# Binder replacements against a Pseudobdellovibrionaceae nucleotidyltransferase domain

The target is a nucleotidyltransferase domain-containing protein from Pseudobdellovibrionaceae.

Target sequence: MAVVDEKLQHIIQTLKQEFQPKRILLFGSRGRGDHHAHSDYDLVLVGAISSLSKIERMQRASDLLYPLGVTADVFFYSEEEFNDWKTEFSSIPEVASREGRELDLG

Starting minibinder: RRHRRFTRRFKLRAGELVAAFLGIEAEDEEFVWVEDPDDGTAVLTLPDGTRVRFKDDGNISMRDADGGRVPALDSSTFLLIRRLLFQ

The two are predicted to dock like this:
Amino acid sequence: MAVVDEKLQHIIQTLKQEFQPKRILLFGSRGRGDHHAHSDYDLVLVGAISSLSKIERMQRASDLLYPLGVTADVFFYSEEEFNDWKTEFSSIPEVASREGRELDLG
Amino acid sequence: RRHRRFTRRFKLRAGELVAAFLGIEAEDEEFVWVEDPDDGTAVLTLPDGTRVRFKDDGNISMRDADGGRVPALDSSTFLLIRRLLFQ
Repeated sequence: MAVVDEKLQHIIQTLKQEFQPKRILLFGSRGRGDHHAHSDYDLVLVGAISSLSKIERMQRASDLLYPLGVTADVFFYSEEEFNDWKTEFSSIPEVASREGRELDLG
Repeated sequence: RRHRRFTRRFKLRAGELVAAFLGIEAEDEEFVWVEDPDDGTAVLTLPDGTRVRFKDDGNISMRDADGGRVPALDSSTFLLIRRLLFQ
């Protein structure tokens, strides 16, 4: 049986249910594949639906993920903002596009 | 006045964080800042010519002196800088 990252699956379901994003990208060491077992999850949500400010969304995501026992950083972008910044060297959208991988939301 | 994102405190601390992350030895007096308040942008040039662009929405990009790619900030450094911007 292939080893599935159970924590990542729970993260995806949690964020999908709360924010209904169009895309989720995993970047950082886990996106590159050079992580260790205790590495943080670095996540970009594109096109999330929320009335919260960006700061409030980050706090809400942290509160939702805390019970899963994971350390995660969740970054929110509109589709337009992500597309504008994905070509800007060393920006979060550029790194996520270049080194990350898009997660299957089902 | 009350919406100043690029305060002196932000510039000093963000400049120090980026320089430390990139391994660039620099004193604060060597940081060169150019701001465009109409565009909501501040650009820091470090002594080695690296240019760091800060947007007032929290986005950051960076290029070396020749316009090429430099290592991106890790998430912890990026989040510290964003916290400085929005506090």

All structures and binding outcomes here come from computation, and none has been measured.

## Candidate 1

N59A/S61N/M62V is a much poorer predicted binder than the starting design, which remains the running best. All three replacements lie in binder strand 4. Originally, Asn59 hydrogen-bonds to target Glu81 and rests on Trp85, Ser61 touches target Glu88, and Met62 pairs its backbone with target Phe89 while leaning on Ser90. The variant has no reliable pose. Alanine cannot make the asparagine's side-chain hydrogen bond, but any of the three could be responsible.

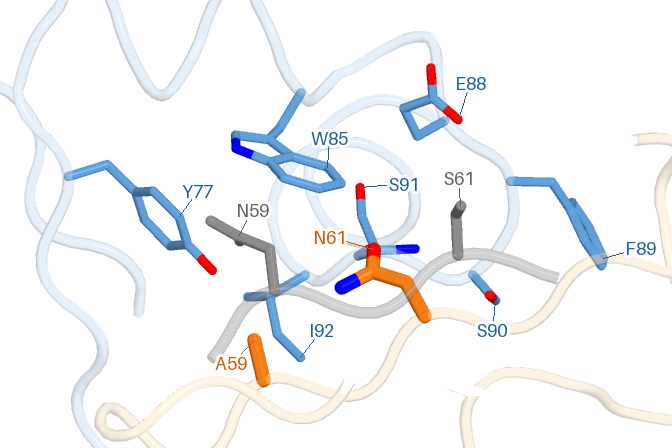
S61N and N59A near target Trp85 and Glu88, with old side chains gray, new ones orange and target residues blue. Each close-up shows one of several predicted models, with close polar atoms joined by dashes; some don't hold up in repeat predictions, and the text doesn't count them.

## Candidate 2

R53K/S75A/F78H gives a better predicted binder and becomes the running best. On strand 3, Arg53 has no stable contact, whereas lysine lies against target Trp85 and forms a salt bridge with Glu88. Lysine suits this spot, offering a hydrocarbon stem to the ring and a positive tip to the acid.

In helix 2, Ala75 gives up serine's hydrogen bond to target Asp42 but nestles against Phe27, Asp42, Asp73 and Phe75. His78 keeps phenylalanine's contacts with target Phe75 and Ile92. Binder Asn59 also reaches target Tyr77, and binder Arg82 reaches target Phe75. The gain belongs to the set as a whole.

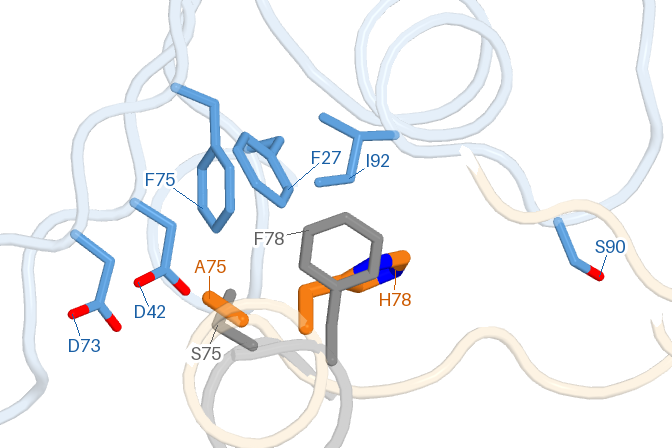
S75A and F78H beside target Phe27, Asp42, Phe75 and Ile92.

## Candidate 3

With N59E/A72M/L79K/F86T, the design is a far poorer predicted binder than the running best. Glu59 keeps a hydrogen bond to target Tyr77 and finds the Ile92 backbone, but loses Glu81 and Trp85. Loop residue 72 still touches target Ser90. In helix 2, Lys79 trades leucine's packing on target Met58, Asp73 and Phe75 for a salt bridge to Asp42, and Thr86 only grazes target Ile55, where phenylalanine sat. The new polar contacts probably fail to repay the lost packing.

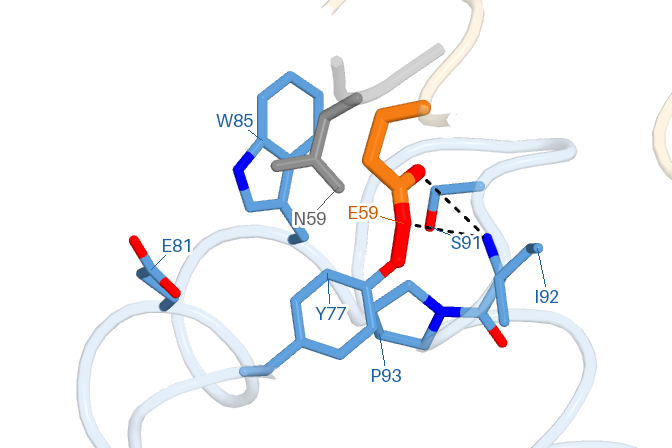
N59E among target Tyr77, Glu81, Trp85 and Ile92.

## Candidate 4

K53M/G68A is also a much poorer predicted binder, and its position on the target is uncertain. Methionine resembles lysine's stem but cannot form the salt bridge to target Glu88. Binder Gly68, in a loop, only brushes target Phe89, although alanine could restrict the backbone there. Either replacement might explain the drop.

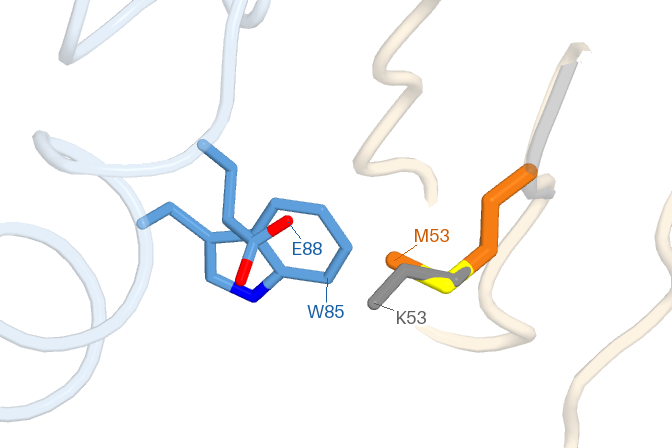
K53M laid onto the earlier design's pose, next to target Trp85 and Glu88.

## Candidate 5

M62F/A75E makes a far poorer predicted binder, with no dependable pose. Phenylalanine puts a rigid ring where binder Met62 meets target Phe89 and Ser90. Glutamate puts a larger, negative side chain where binder Ala75 fits against target Asp42 and Asp73. Repulsion and crowding there are plausible, though the two replacements are not separated.

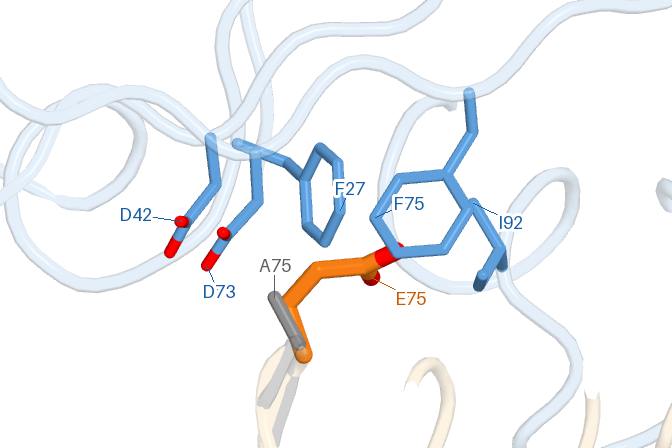
A75E laid onto the earlier design's pose, facing target Phe27, Asp42, Asp73 and Phe75.

## Candidate 6

T7S/E27R/L80A is about as good a predicted binder as the running best, and is not kept. Binder positions 7 and 27 are in loops, and 80 is in helix 2. None holds a lasting contact before or after, which may be why even a charge reversal is tolerated.

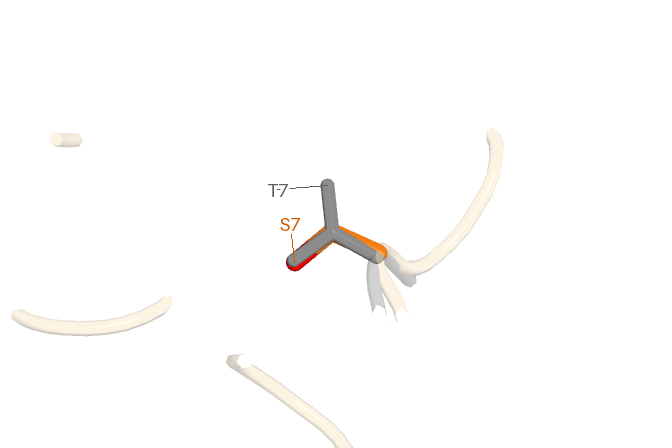
T7S, with no target residue close enough to draw.

## Candidate 7

K53G/A72G yields a much poorer predicted binder that cannot be placed with confidence. Glycine removes the binder lysine that bridges target Trp85 and Glu88, and the loop methyl group that touches target Ser90. It may loosen the backbone too. Both this candidate and candidate 4 lose Lys53, which suggests that it matters, but each carries a second replacement.

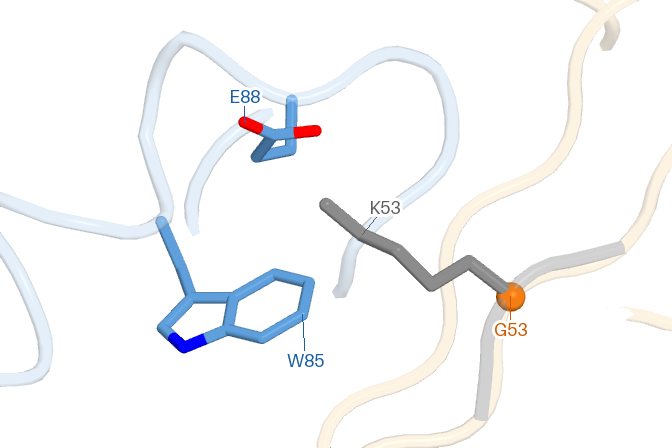
K53G laid onto the earlier design's pose, by target Trp85 and Glu88.

## Candidate 8

N59M/A72T is a far poorer predicted binder, again without a trustworthy pose. Methionine cannot reproduce binder Asn59's hydrogen bonds to target Tyr77 and Glu81, and threonine adds a branched side chain beside target Ser90. A need for the short amide at 59 would fit candidates 1 and 3 as well, although position 72 remains a suspect.

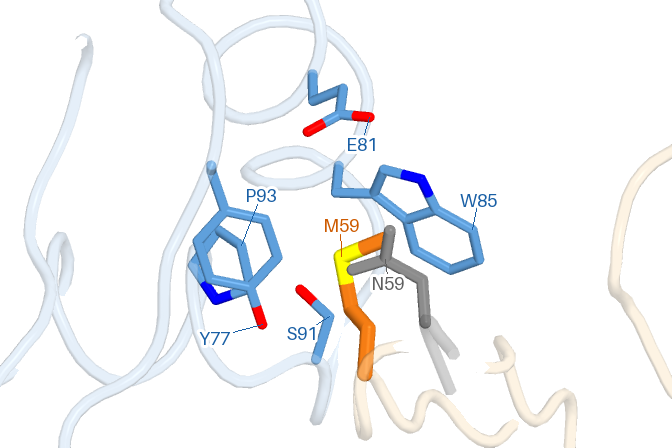
N59M near target Tyr77, Glu81 and Trp85.

## Candidate 9

K55D/R82M is a better predicted binder and takes over as the running best. On strand 3, Lys55 simply rests on target Trp85. Aspartate keeps that contact and adds a hydrogen bond to it, despite lying near the negative target Glu81.

In helix 2, Met82 gives up arginine's hydrogen bond to target Tyr77, keeps Met58 and Phe75, and adds Lys54. A flexible, uncharged side chain plausibly suits this largely greasy patch. Binder Ser61 gains packing on target Trp85 and a hydrogen bond to Glu88, while binder Asn59 leaves target Tyr77 and binder Leu79 leaves target Asp73. Neither replacement can be credited alone.

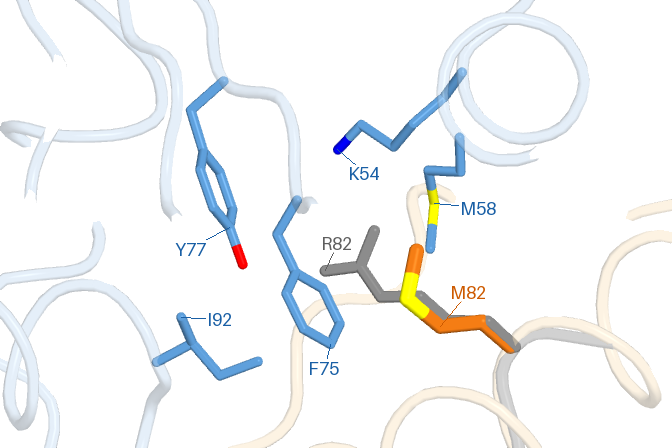
R82M beside target Lys54, Met58, Phe75 and Tyr77.

## Candidate 10

V52A/M62K is a poorer predicted binder than the new running best. Position 52, on strand 3, has no steady contact either way. Lys62 makes a backbone hydrogen bond with target Ser90, but methionine's packing there and its backbone pairing with Phe89 disappear. Binder Arg63 also loses target Phe89, and binder Arg69 loses its salt bridge to target Glu94. Despite a new salt bridge from binder Asp57 to target Lys54, the grip on the target's Phe89 loop appears to suffer.

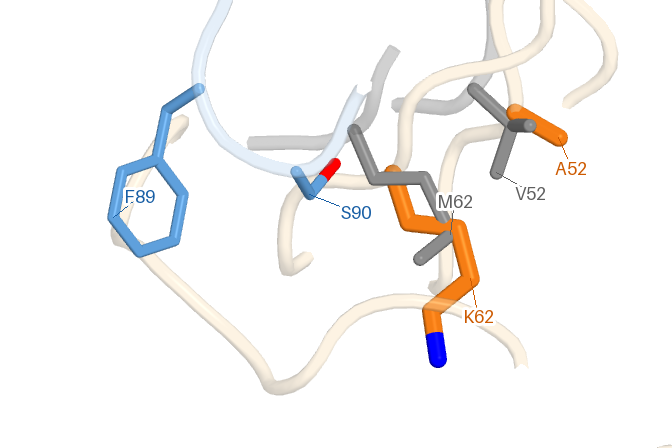
M62K and V52A, shown with target Phe89 and Ser90.

## Candidate 11

N59L/I60R/V70A/F86I produces a much poorer predicted binder. Leu59 loses the hydrogen bond to target Glu81 and scarcely reaches Trp85. Next along the strand, Arg60 replaces a marginal isoleucine contact with salt bridges to target Asp84 and Glu88 and packing on Trp85. Ala70 keeps the backbone hydrogen bond to target Ser90, and Ile86 still meets target Ile55.

Binder Asp55 loses its hydrogen bond to target Trp85, and binder Asp57 swaps a backbone hydrogen bond to target Lys54 for a salt bridge. As in candidate 3, new charge pairs do not rescue a design lacking Asn59.

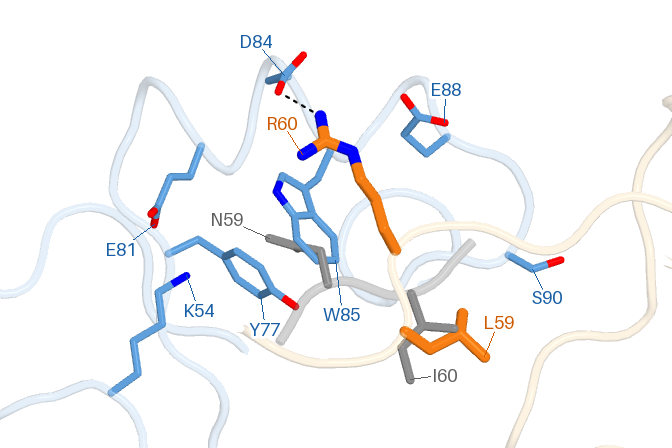
I60R and N59L around target Glu81, Asp84, Trp85 and Glu88.

## Candidate 12

R8A/F31L/V52A is a poorer predicted binder. These binder sites, in helix 1, a loop and strand 3, make no persistent target contact. Even so, binder Lys53 comes off target Trp85, and binder Ser61 loses its hydrogen bond to target Glu88. The effect seems indirect. V52A also appears in candidate 10, so valine may help support the strand carrying Lys53.

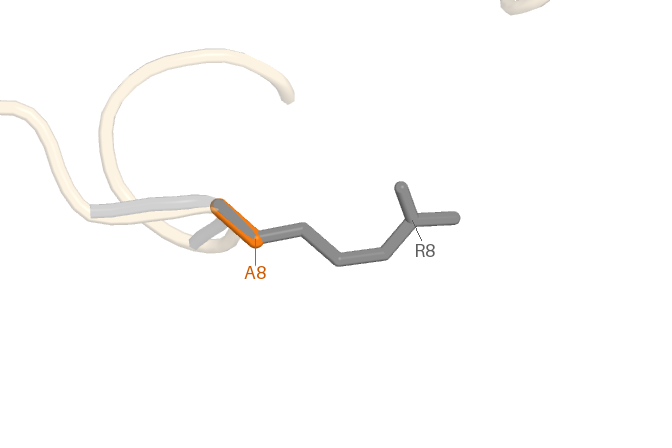
R8A, with no target residue near enough to show.

## Candidate 13

R9E/S61A comes out as a comparable predicted binder, so the running best stands. Position 9, in helix 1, stays clear of the target. Ala61 loses serine's hydrogen bond to target Glu88 but still fits against Trp85 and Glu88, while binder Leu79 picks up target Asp73 and Phe75. The hydroxyl at 61 looks dispensable.

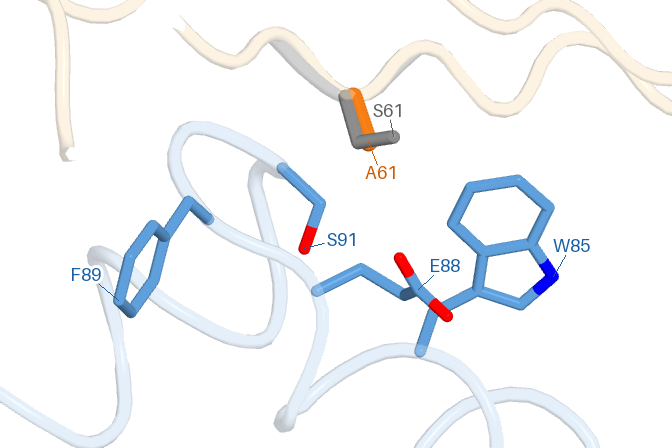
S61A next to target Trp85 and Glu88.

## Candidate 14

R8A/S61A is neither a better nor a poorer predicted binder, and is set aside. Ala61 again keeps the packing on target Trp85 and Glu88 without the hydrogen bond, and binder position 8 remains out of contact. Since R8A is tolerated here, F31L or V52A is the likelier cause of the decline in candidate 12.

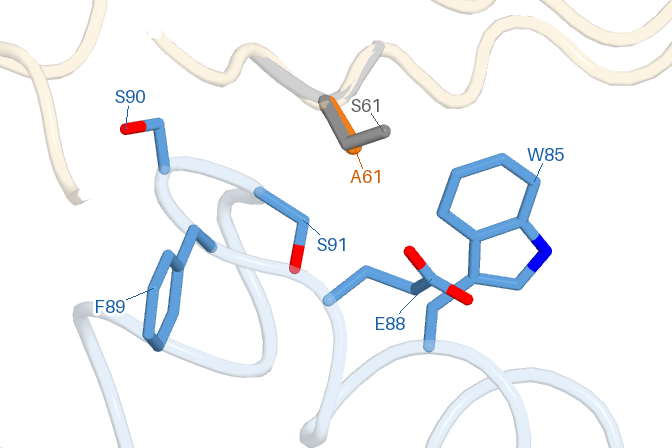
S61A with target Trp85, Glu88 and Phe89.

## Candidate 15

E35D/S61A/L79A is a roughly equal predicted binder and is not carried forward. Position 35, on strand 1, has no stable contact, and Ala61 behaves as before. Shortening binder Leu79 exchanges its contact with target Met58 for one with Phe75. Nearby, binder Ala75 gains target Phe27 and loses Asp73, while binder Met82 takes over target Ile55 from binder Phe86. Helix 2 seems able to resettle around the smaller residue.

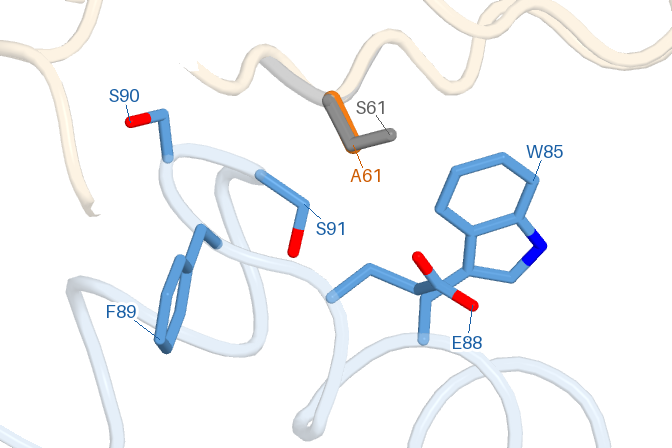
S61A alongside target Trp85, Glu88 and Ser90.

## Candidate 16

L12R/S61A/L79A likewise gives an equivalent predicted binder, leaving the running best unchanged. Position 12, in helix 1, does not engage the target as either residue. The two alanines repeat their contacts, and binder Ala75 and Met82 shift as in candidate 15, but binder Phe86 now stays on target Ile55. Leucine's bulk at 79 appears unnecessary.

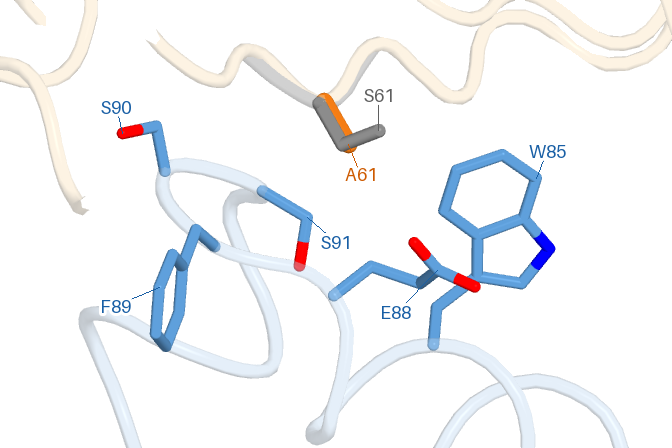
S61A near target Trp85, Glu88 and Ser91.

## Candidate 17

A75S/F86Y is a similar predicted binder and is not adopted. Binder Ser75 restores the hydrogen bond to target Asp42 and still touches Asp73 and Phe75. Binder Tyr86 rests on target Ile55, as phenylalanine does. Both sites seem to accept a hydroxyl, which hints that S75A was not the main source of the gain in candidate 2.

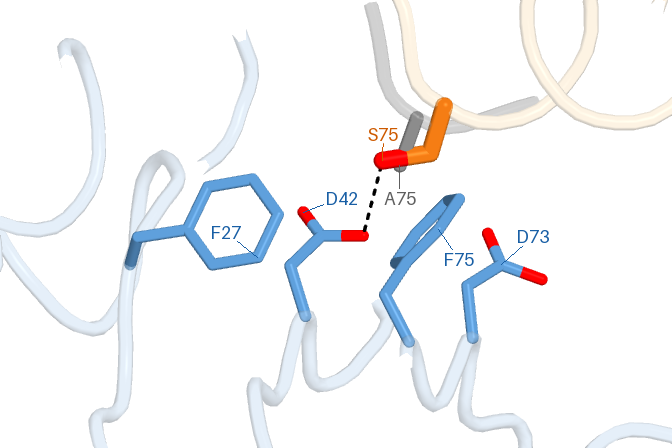
A75S among target Phe27, Asp42, Asp73 and Phe75.

## Candidate 18

M62G/M82L is a poorer predicted binder. Binder Gly62 preserves the backbone pairing with target Phe89 but has no side chain to lay on Ser90. Binder Leu82 keeps target Met58 and Phe75 but no longer reaches Lys54. Although binder Asn59 gains packing on target Glu81, methionine's reach is probably missed at one or both sites.

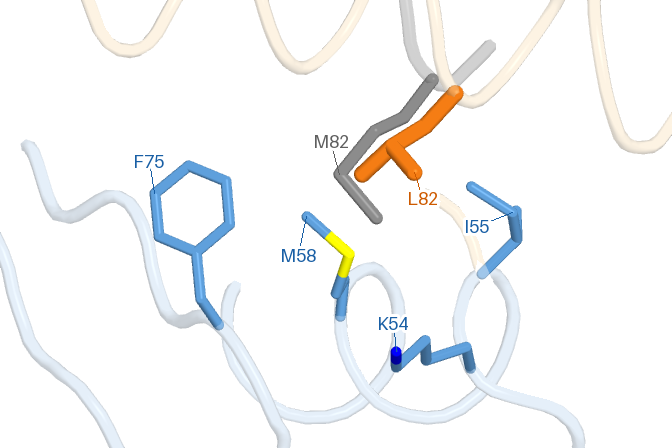
M82L by target Lys54, Ile55, Met58 and Phe75.

## Candidate 19

F21S/S61A/G68S/L79A is a better predicted binder and becomes the running best. Ala61 sits on target Trp85 and Glu88, and Ala79 touches target Phe75 in place of Met58. Binder Ala75 gains target Phe27, and binder Arg83 gains target Ile55.

S61A/L79A brought no gain in candidates 15 and 16, which points toward F21S, G68S or the combination. Yet position 21, in helix 1, has no steady contact, and Ser68 only skims target Phe89, as glycine did. The contacts do not clearly explain the improvement.

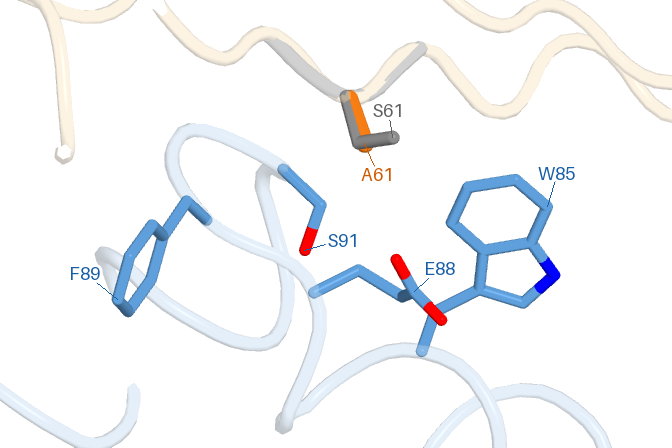
S61A facing target Trp85, Glu88 and Phe89.

## What this target wants from a binder

Candidate 19 is the best design overall. It combines the replacements from candidates 2, 9 and 19, has a confidently modelled interface, and is a far better predicted binder than the starting design.

Final sequence: RRHRRFTRRFKLRAGELVAASLGIEAEDEEFVWVEDPDDGTAVLTLPDGTRVKFDDDGNIAMRDADGSRVPALDASTHALIMRLLFQ

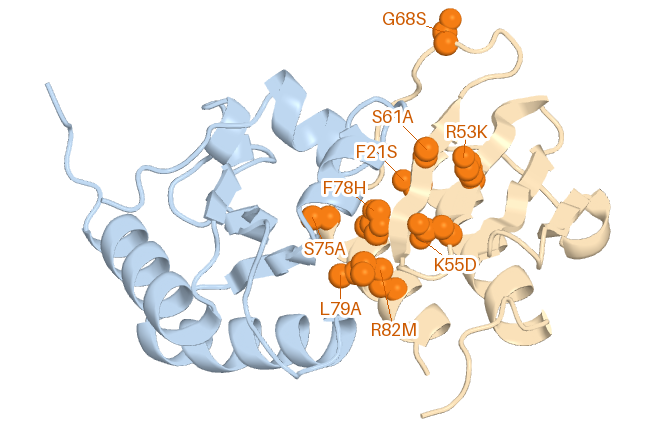
The whole final complex, with the target pale blue, the binder pale orange and side chains that differ from the start as orange spheres.

Around target Glu81, Trp85 and Glu88, the predictions favor lysine at binder position 53, a short hydrogen-bonding residue such as aspartate at 55, asparagine at 59, and alanine or serine at 61. Every candidate that replaces Lys53 or Asn59 is a much poorer predicted binder, though always with other replacements present.

At target Phe89 and Ser90, they favor Met62, which supplies both backbone pairing and side-chain packing. Binder Arg63 and Arg69 rest on target Phe89, with Arg69 also pairing with target Glu94. Position 70 hydrogen-bonds to target Ser90 through its backbone, and alanine is the safest choice at 72.

Along target Ile55, Met58 and Phe75, the predictions favor mostly uncharged packing from helix 2: alanine or serine at 75, a ring such as histidine at 78, alanine or leucine at 79, methionine at 82 and an aromatic residue at 86.

They argue against placing an acid opposite target Asp42 and Asp73, trading existing packing and hydrogen bonds for new salt bridges, and trimming possible supporting residues such as binder Val52. Because the replacements were made in groups, these preferences remain inferences.